Mutations in an antibody Fv directed at a DUF3223 domain-containing protein

The target is a DUF3223 domain-containing protein from Enterobacterales: MVYIVADKFYSTKEEIKIEAQRILNKSVMGSKIEGDDYLFLLSLFQNHSEWENKSKGGFSEIITGKASHGTTCFYLKKERNLEDISFIHAIKCLKPKKE

The starting Fv, with each chain numbered sequentially (H: heavy, L: light, target residues unprefixed), is: VH: QVQLVQSGAEVKKPGASVKVSCKASGYTSTSVFINWVRQAPRQGLEWMGMILLNYIYQRYAQKFKDRVTMTRDTSTSTVYMELSSLRSEDTAVYYCARRIRNSIRQALDYWGQGTLVTVSS VL: DIVMTQTPLSLSVTPGQPASISCRSSESLLNSDGYTLLYWYLHKPGQPPQLLIYLVSNRDSGVPDRFSGSGSGTDFTLKISRVEAEDVGVYYCMQNRQYPYTFGGGTKVEIK

Predicted starting complex, target first:
Amino acid sequence: MVYIVADKFYSTKEEIKIEAQRILNKSVMGSKIEGDDYLFLLSLFQNHSEWENKSKGGFSEIITGKASHGTTCFYLKKERNLEDISFIHAIKCLKPKKE
Amino acid sequence: QVQLVQSGAEVKKPGASVKVSCKASGYTSTSVFINWVRQAPRQGLEWMGMILLNYIYQRYAQKFKDRVTMTRDTSTSTVYMELSSLRSEDTAVYYCARRIRNSIRQALDYWGQGTLVTVSS
Amino acid sequence: DIVMTQTPLSLSVTPGQPASISCRSSESLLNSDGYTLLYWYLHKPGQPPQLLIYLVSNRDSGVPDRFSGSGSGTDFTLKISRVEAEDVGVYYCMQNRQYPYTFGGGTKVEIK
Repeated sequence: MVYIVADKFYSTKEEIKIEAQRILNKSVMGSKIEGDDYLFLLSLFQNHSEWENKSKGGFSEIITGKASHGTTCFYLKKERNLEDISFIHAIKCLKPKKE
Repeated sequence: QVQLVQSGAEVKKPGASVKVSCKASGYTSTSVFINWVRQAPRQGLEWMGMILLNYIYQRYAQKFKDRVTMTRDTSTSTVYMELSSLRSEDTAVYYCARRIRNSIRQALDYWGQGTLVTVSS
Repeated sequence: DIVMTQTPLSLSVTPGQPASISCRSSESLLNSDGYTLLYWYLHKPGQPPQLLIYLVSNRDSGVPDRFSGSGSGTDFTLKISRVEAEDVGVYYCMQNRQYPYTFGGGTKVEIK
């Protein structure tokens, strides 16, 4: 049993949380997430139970920003608004793969 | 049934560019990478890079990074590979190939028919 | 880049006889989660390459059971227990353990 995010294998959800946290911590507030970090987050967030609803109408970027308790979180940048999305919740939604 | 259909053969002069299309038909999922692999005459297979069909992400092999551009038209499920500053050694058959995202297999499991690009003076 | 080395470069095989193709990688293809990212493709004349074997030893759907893959780490083998006329073509190993994906130089299989 293995978790797969961005075509990388992870033995535990904790490994995935560490990677998401690393991306969050290194991000400059309000700047876009690029390259393989973007692919990782996109792949992770597509497991979020509200993904269809939160990604509705499309988005151009994944960025960081302040949440309601002053913590930093990820947002989907839409044309006229920002849609928050929780990587903790997306990780909770992950299901292991077997072939 | 999934199909990958590529544009037709092309003849180009050195220094020109070529743009090869690859259309996914039959119910190809938005959860795929389209990879580009070429084969020069009497040579092996060489991976050039890949593109996500429905999101903004590409990865290029370092060898081609400065000359290759991959783009997509999500409305037609078509990807394009453009190779610029062509040289005679770029003469090859260019293949698109599917890899399903986030699958344990991670194989190039379905290939287009190939597009011959000939670069000659 | 991971270099993939195939031997032999060509085989001429009497129909019904076995064939064996070796592939060696310059680095281990085993990832940290126990998967070995090694694949075999057949490029038949006039056709695009087709997947034969994924993850060392698993046959793709529709691939006859006369094809088998084995190996670990850096050393891999594709065996054809009884070569048939339809098996003619060039066989390639491939790795996707790291970018760029790289292929072996190919092994041409012919019927004599």

All structures and effects on binding described here are computed estimates that have not been tested experimentally.

Round 1 combines H:R101->K, H:I104->L and H:R105->F in CDR-H3 and gives a large predicted loss. In the starting design, H:R101 hydrogen-bonds to S43 and Q46, H:I104 rests against E99, and H:R105 has no persistent partner. The variant cannot be placed reliably on the target, so contacts do not explain the loss. The starting design remains the incumbent, the best design so far and the base for further mutations.

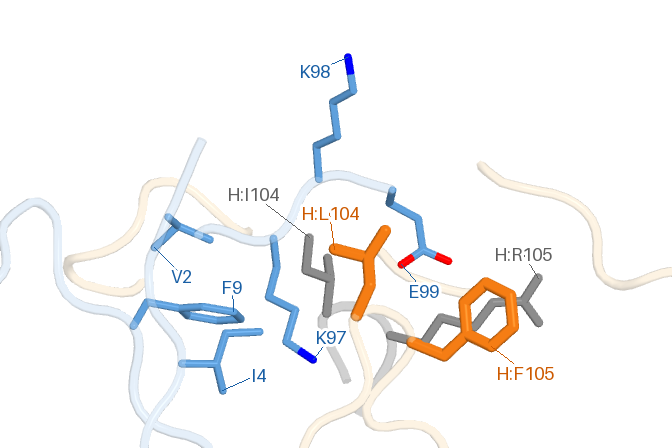
H:I104->L and H:R105->F are overlaid on the earlier pose near V2, I4, F9 and K97 to E99, with old side chains gray, new ones orange and target residues blue. The close-ups each come from a single predicted structure, whose polar contacts are dashed; the discussion ignores those that don't recur across predictions.

Round 2 tests H:Q106->S in CDR-H3, and predicted binding is reduced. Glutamine hydrogen-bonds to the backbone of D7, whereas serine only grazes that residue. The shorter side chain probably cannot span the gap, and new packing between H:I104 and F9 does not appear to compensate. H:Q106 stays.

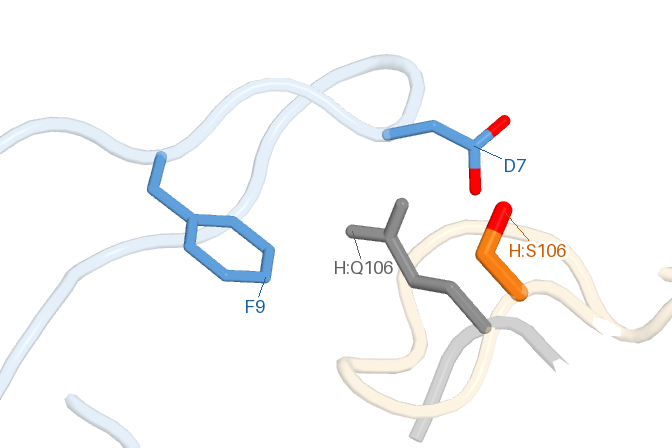
H:Q106->S is shown with D7 and F9.

In round 3, H:R101->L in CDR-H3 yields a large predicted gain. The hydrogen bonds from arginine to S43 and Q46 give way to light contact with A6, D7, L39 and Q46. Nearby, H:S31 replaces H:Y55 as a hydrogen-bond partner of Q46, H:Y55 bonds to W51, and the H:I56 backbone bonds to Y38, while H:Y57 releases G35 and D36. Since leucine itself makes little contact, the benefit may come from removing a long, charged side chain and letting the neighboring loops settle against the helical surface. This variant becomes the incumbent.

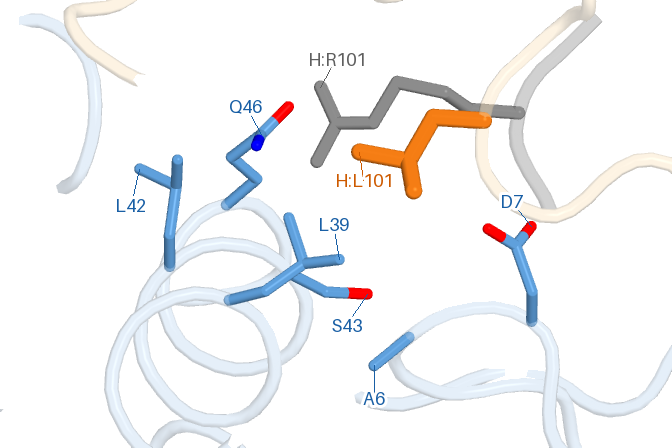
H:R101->L is shown among A6, D7, L39, L42, S43 and Q46.

Round 4 introduces H:Y57->G, H:S103->G and L:S32->G, and the variant is predicted to bind worse. In CDR-H2, the packing of H:Y57 against Y38 and L39 dwindles to a marginal contact with Y38. Position H:103 stays peripheral, and L:32 loses its hydrogen bond to K8. D7 also loses its bonds to H:R99 and H:N102. Lost aromatic surface and greater loop flexibility are both plausible causes, and none of the glycines is kept.

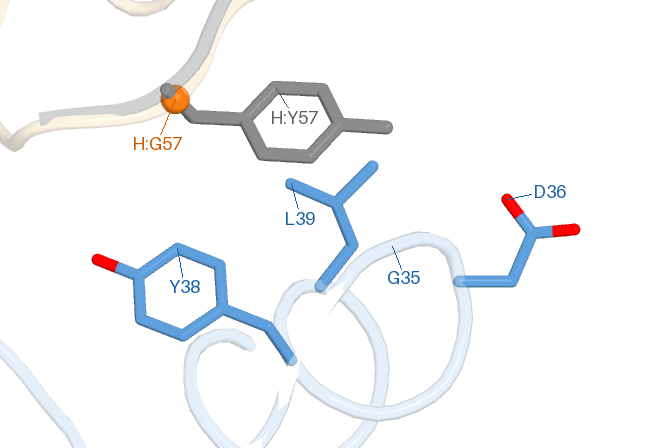
H:Y57->G is shown with G35, D36, Y38 and L39.

Round 5 pairs H:N102->L with L:D33->N, and predicted binding is sharply reduced. In CDR-H3, H:N102 hydrogen-bonds through its side chain to S43 and the backbone of A6 and D7, and through its own backbone to D7 and K97. Leucine, which has no polar side-chain group, makes only glancing contacts. In CDR-L1, L:N33 still lies against F9 but trades K8 packing and a bond to the F9 backbone for a bond to S11. H:R99 and H:Q106 lose their bonds to D7 as well. Disruption of this polar network is the likely cause, and the incumbent stands.

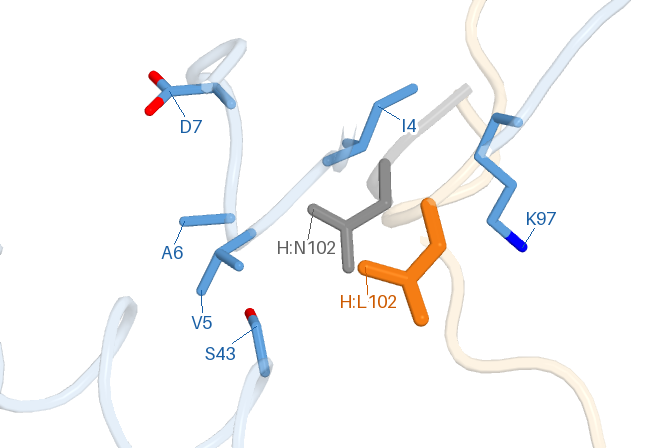
H:N102->L is shown with I4 to D7, S43 and K97.

Round 6 makes the single CDR-H3 mutation H:R99->K, which leaves predicted binding essentially unchanged. Lysine preserves the salt bridge to D7, suggesting that either cation serves here. H:N102 loses some contacts, while H:L101 and H:I104 gain packing on S43 and E99, respectively. The incumbent keeps its arginine.

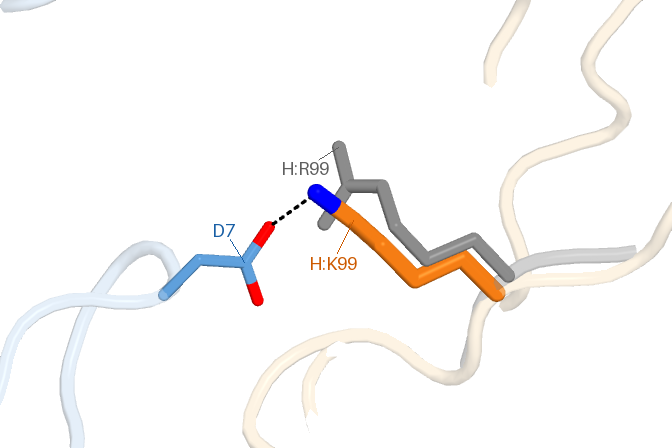
H:R99->K is shown beside D7.

In round 7, H:R59->L in CDR-H2 produces a predicted loss. Arginine forms a salt bridge with D36, whereas the shorter, neutral leucine finds no lasting contact. Light-chain contacts with K8 also disappear. The charge pair appears to be useful, and H:R59 is retained.

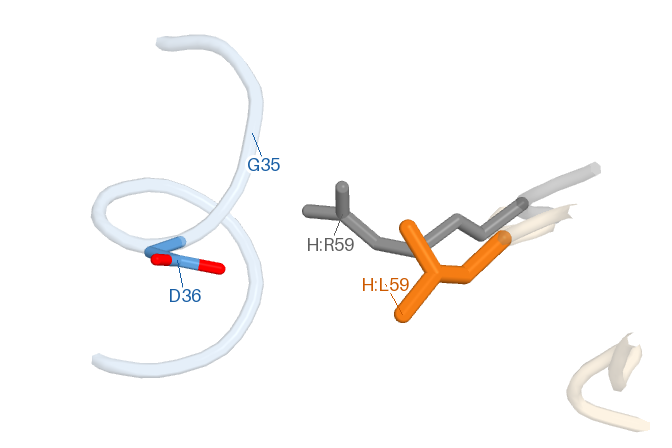
H:R59->L is shown with G35 and D36.

Round 8 combines H:I56->M, H:N102->W and H:I104->E, and the variant is predicted to bind much worse. The Fv adopts a different pose, in which H:W102 still bonds to the A6 backbone but sits against K8, D36 and F40. H:M56 lacks the earlier backbone bond to Y38, and H:E104 gives up the packing of isoleucine on I4 and K97. Added bulk and a new charge may both displace CDR-H3, but their effects cannot be separated. The variant is discarded.

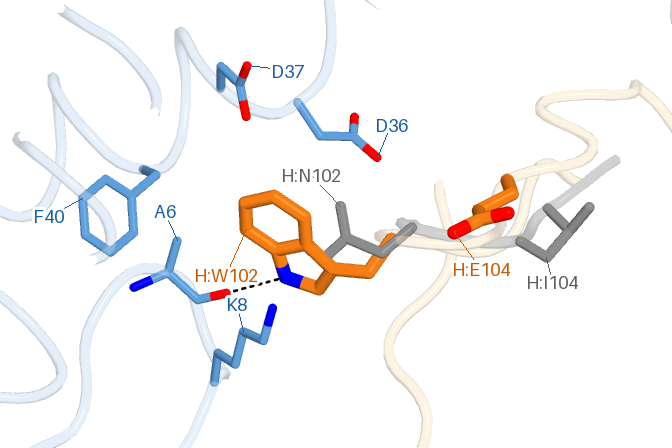
H:N102->W and H:I104->E are shown with A6, K8, D36, D37 and F40, with the old binder overlaid on the new pose.

Round 9 joins H:R99->K to L:D33->A, and predicted binding is improved. H:K99 now only brushes D7, without a salt bridge. L:A33 keeps the packing on F9 but loses the contact with K8 and the bond to the F9 backbone. H:Y57 regains G35 and D36, and H:L101 settles against A6, while H:Y55 releases Q46 and W51 and H:I56 loses its bond to Y38. Because lysine alone is neutral in round 6, the gain points to the alanine, by itself or together with the lysine. Removing a carboxylate from beside the F9 ring may lower the cost of shedding water there. Both mutations enter the incumbent.

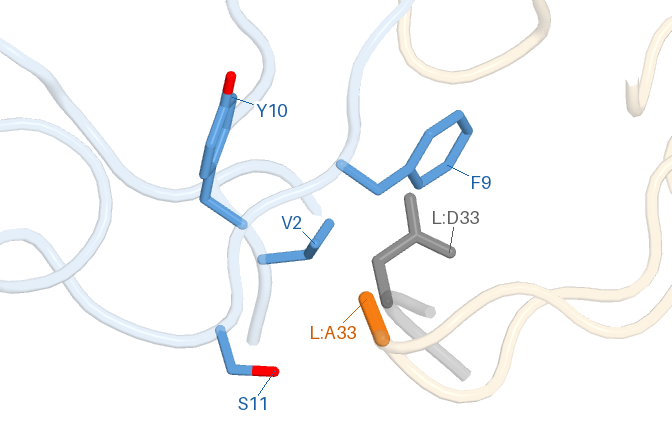
L:D33->A is shown with V2, F9, Y10 and S11, with the old binder overlaid on the new pose.

Round 10 applies H:L52->Y, H:Y57->F and H:N102->W, for a predicted loss. In CDR-H2, H:Y52 keeps the contact with L39 and adds L42 and a hydrogen bond to Q46. H:F57 still covers G35 and L39 but, lacking a hydroxyl, no longer bonds to D36. H:W102 replaces the hydrogen bonds to A6, S43 and K97 with faint contacts, and H:Q106 loses its bond to the A6 backbone. The polar losses seem to outweigh the additions, and the incumbent is unchanged.

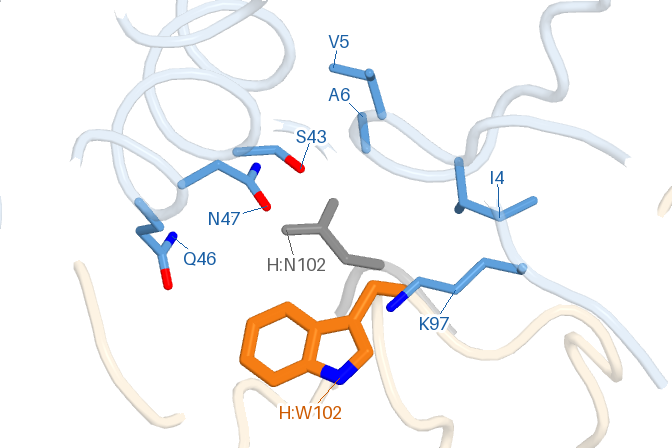
H:N102->W is shown with I4 to A6, S43, Q46, N47 and K97.

With H:N102->L and L:A33->V in round 11, the Fv is predicted to bind worse. Leucine lies against I4 but makes none of the hydrogen bonds of asparagine. Valine extends the L:33 contact from F9 to V2, Y10 and S11, although L:N31 leaves F9 and H:Q106 loses its bond to A6. As in round 5, a nonpolar residue appears poorly suited to the exposed target backbone facing H:102. Neither mutation is carried forward.

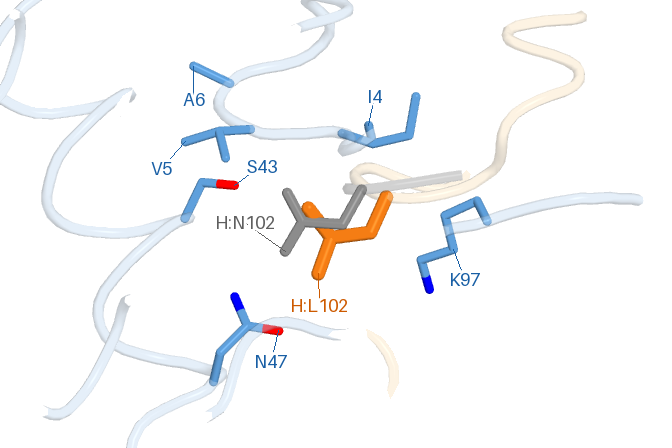
H:N102->L is shown with I4 to A6, S43, N47 and K97.

Round 12 tests H:I56->V with L:N31->Q, and predicted binding stays about level. Valine, like isoleucine, only skims Y38. In CDR-L1, glutamine exchanges packing on F9 for packing on K8 and hydrogen bonds to the backbone of D7 and F9. These bonds may be offset by weaker engagement of A6 by H:L101 and H:N102. The incumbent is retained.

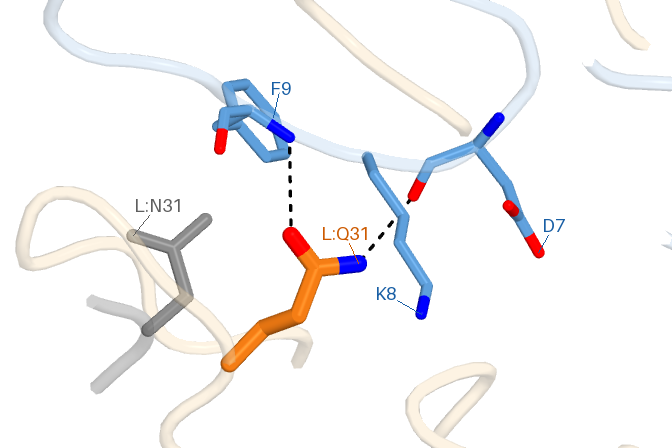
L:N31->Q is shown with D7, K8 and F9.

In round 13, H:Y57->V and L:N58->S bring a large predicted loss. Valine contacts Y38 and L39 but loses the packing of tyrosine on G35 and its bond to D36, and the H:N102 backbone lets go of K97. In CDR-L2, serine preserves the hydrogen bond to E99. Removal of the tyrosine is therefore the likelier cause, though it is not tested alone. Both mutations are dropped.

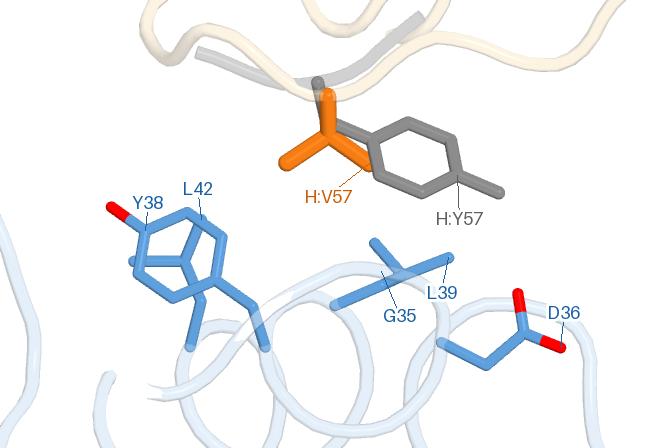
H:Y57->V is shown with G35, D36, Y38, L39 and L42.

Round 14 makes the CDR-H2 mutation H:L52->I, and predicted binding is reduced. Leucine packs against L39, whereas isoleucine sits only loosely by L39 and L42. The two side chains are equal in size and similarly hydrophobic, so the difference probably lies in shape, with isoleucine branching closer to the backbone. H:L52 stays.

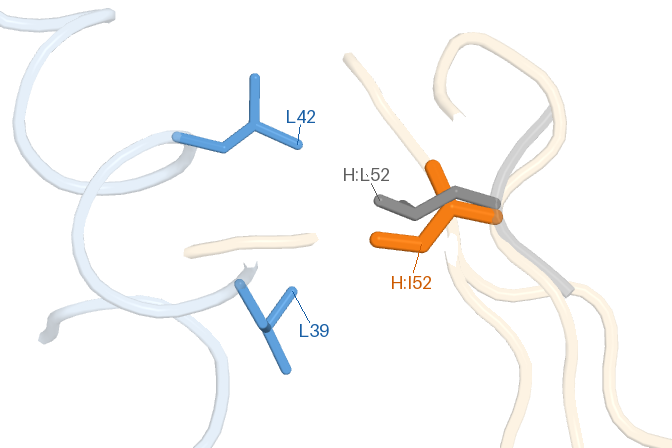
H:L52->I is shown with L39 and L42.

Round 15 pairs H:L101->F with L:Y35->F, and the variant is predicted to bind far worse. H:F101 keeps A6 and S43 and also reaches L39 and L42, while L:F35 retains the packing of tyrosine on V2 and F9. However, H:S31 loses its bond to Q46, and H:N102 loses its main-chain pairing with A6 and shifts its S43 bond from backbone to side chain. The larger ring at H:101 may crowd these neighbors, although the missing L:35 hydroxyl could also matter. The incumbent holds.

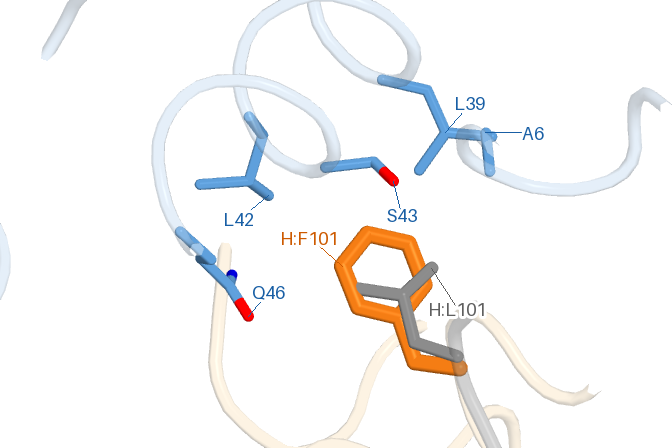
H:L101->F is shown among A6, L39, L42, S43 and Q46.

Round 16 combines H:S31->N, H:N54->G and H:I56->P and gives a predicted gain. In CDR-H1, asparagine maintains the hydrogen bond to Q46. Position H:54 has no stable target contact before or after, while proline turns a marginal contact with Y38 into packing. H:Y55 regains its bond to Q46, although H:L101 and H:N102 lose contacts with S43. Glycine and proline may favor a CDR-H2 turn that fits the helix, but no single mutation can be credited. All three enter the incumbent.

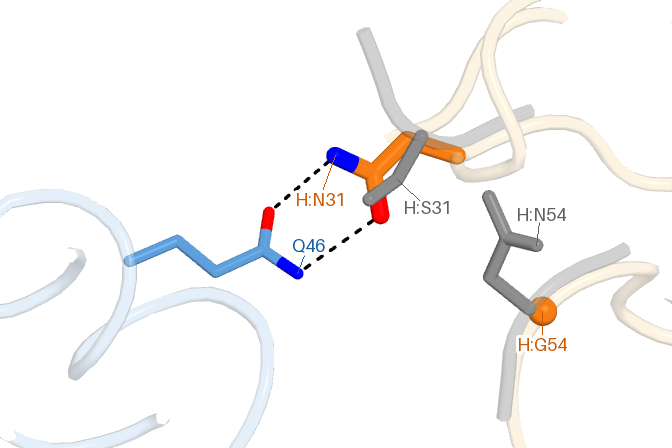
H:S31->N and H:N54->G are shown with Q46.

The best design overall carries H:S31->N, H:N54->G, H:I56->P, H:R99->K, H:R101->L and L:D33->A, and is predicted to bind far better than the starting Fv. Its sequence is: VH: QVQLVQSGAEVKKPGASVKVSCKASGYTSTNVFINWVRQAPRQGLEWMGMILLGYPYQRYAQKFKDRVTMTRDTSTSTVYMELSSLRSEDTAVYYCARKILNSIRQALDYWGQGTLVTVSS VL: DIVMTQTPLSLSVTPGQPASISCRSSESLLNSAGYTLLYWYLHKPGQPPQLLIYLVSNRDSGVPDRFSGSGSGTDFTLKISRVEAEDVGVYYCMQNRQYPYTFGGGTKVEIK

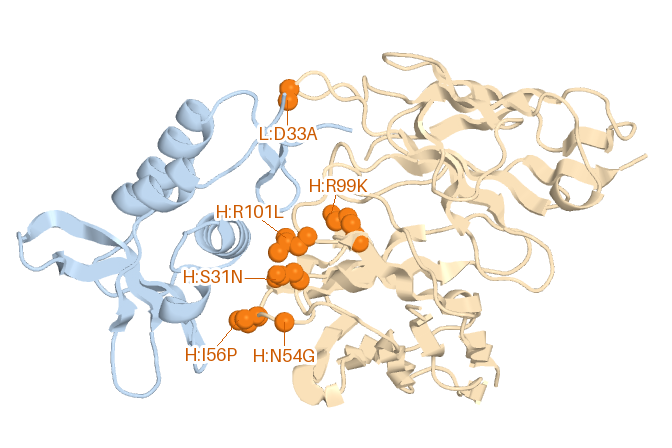
The final complex is shown with the target in pale blue, the binder in pale orange and the side chains that differ from the start as orange spheres.

On the target's helical face, the predictions favor nonpolar packing bordered by specific polar partners. H:F33 and H:Y57 cover L39, H:P56 meets Y38, and H:Y55 lies against Y38, L42 and F59. D36 is served by the H:Y57 hydroxyl and the positive charge of H:R59, and Q46 by hydrogen bonds from H:N31 and H:Y55. Leucine is preferred to isoleucine at H:52, and leucine in place of arginine at H:101 gives the clearest predicted gain from a single mutation.

Along the target's N-terminal segment, the predictions favor amide side chains at H:102 and H:106 that bond to the backbone around A6, and a hydrophobic H:I104 against V2, I4 and K97 to E99. F9 is best surrounded by uncharged light-chain residues, namely L:N31, a small L:A33, L:Y35 and L:L37. The predictions disfavor shortening H:Q106 or replacing H:R59 with leucine. On the evidence of combined mutations, they also disfavor replacing H:Y57, placing a hydrophobic residue at H:102, or enlarging H:101 to an aromatic ring, even where the new side chain touches more of the target.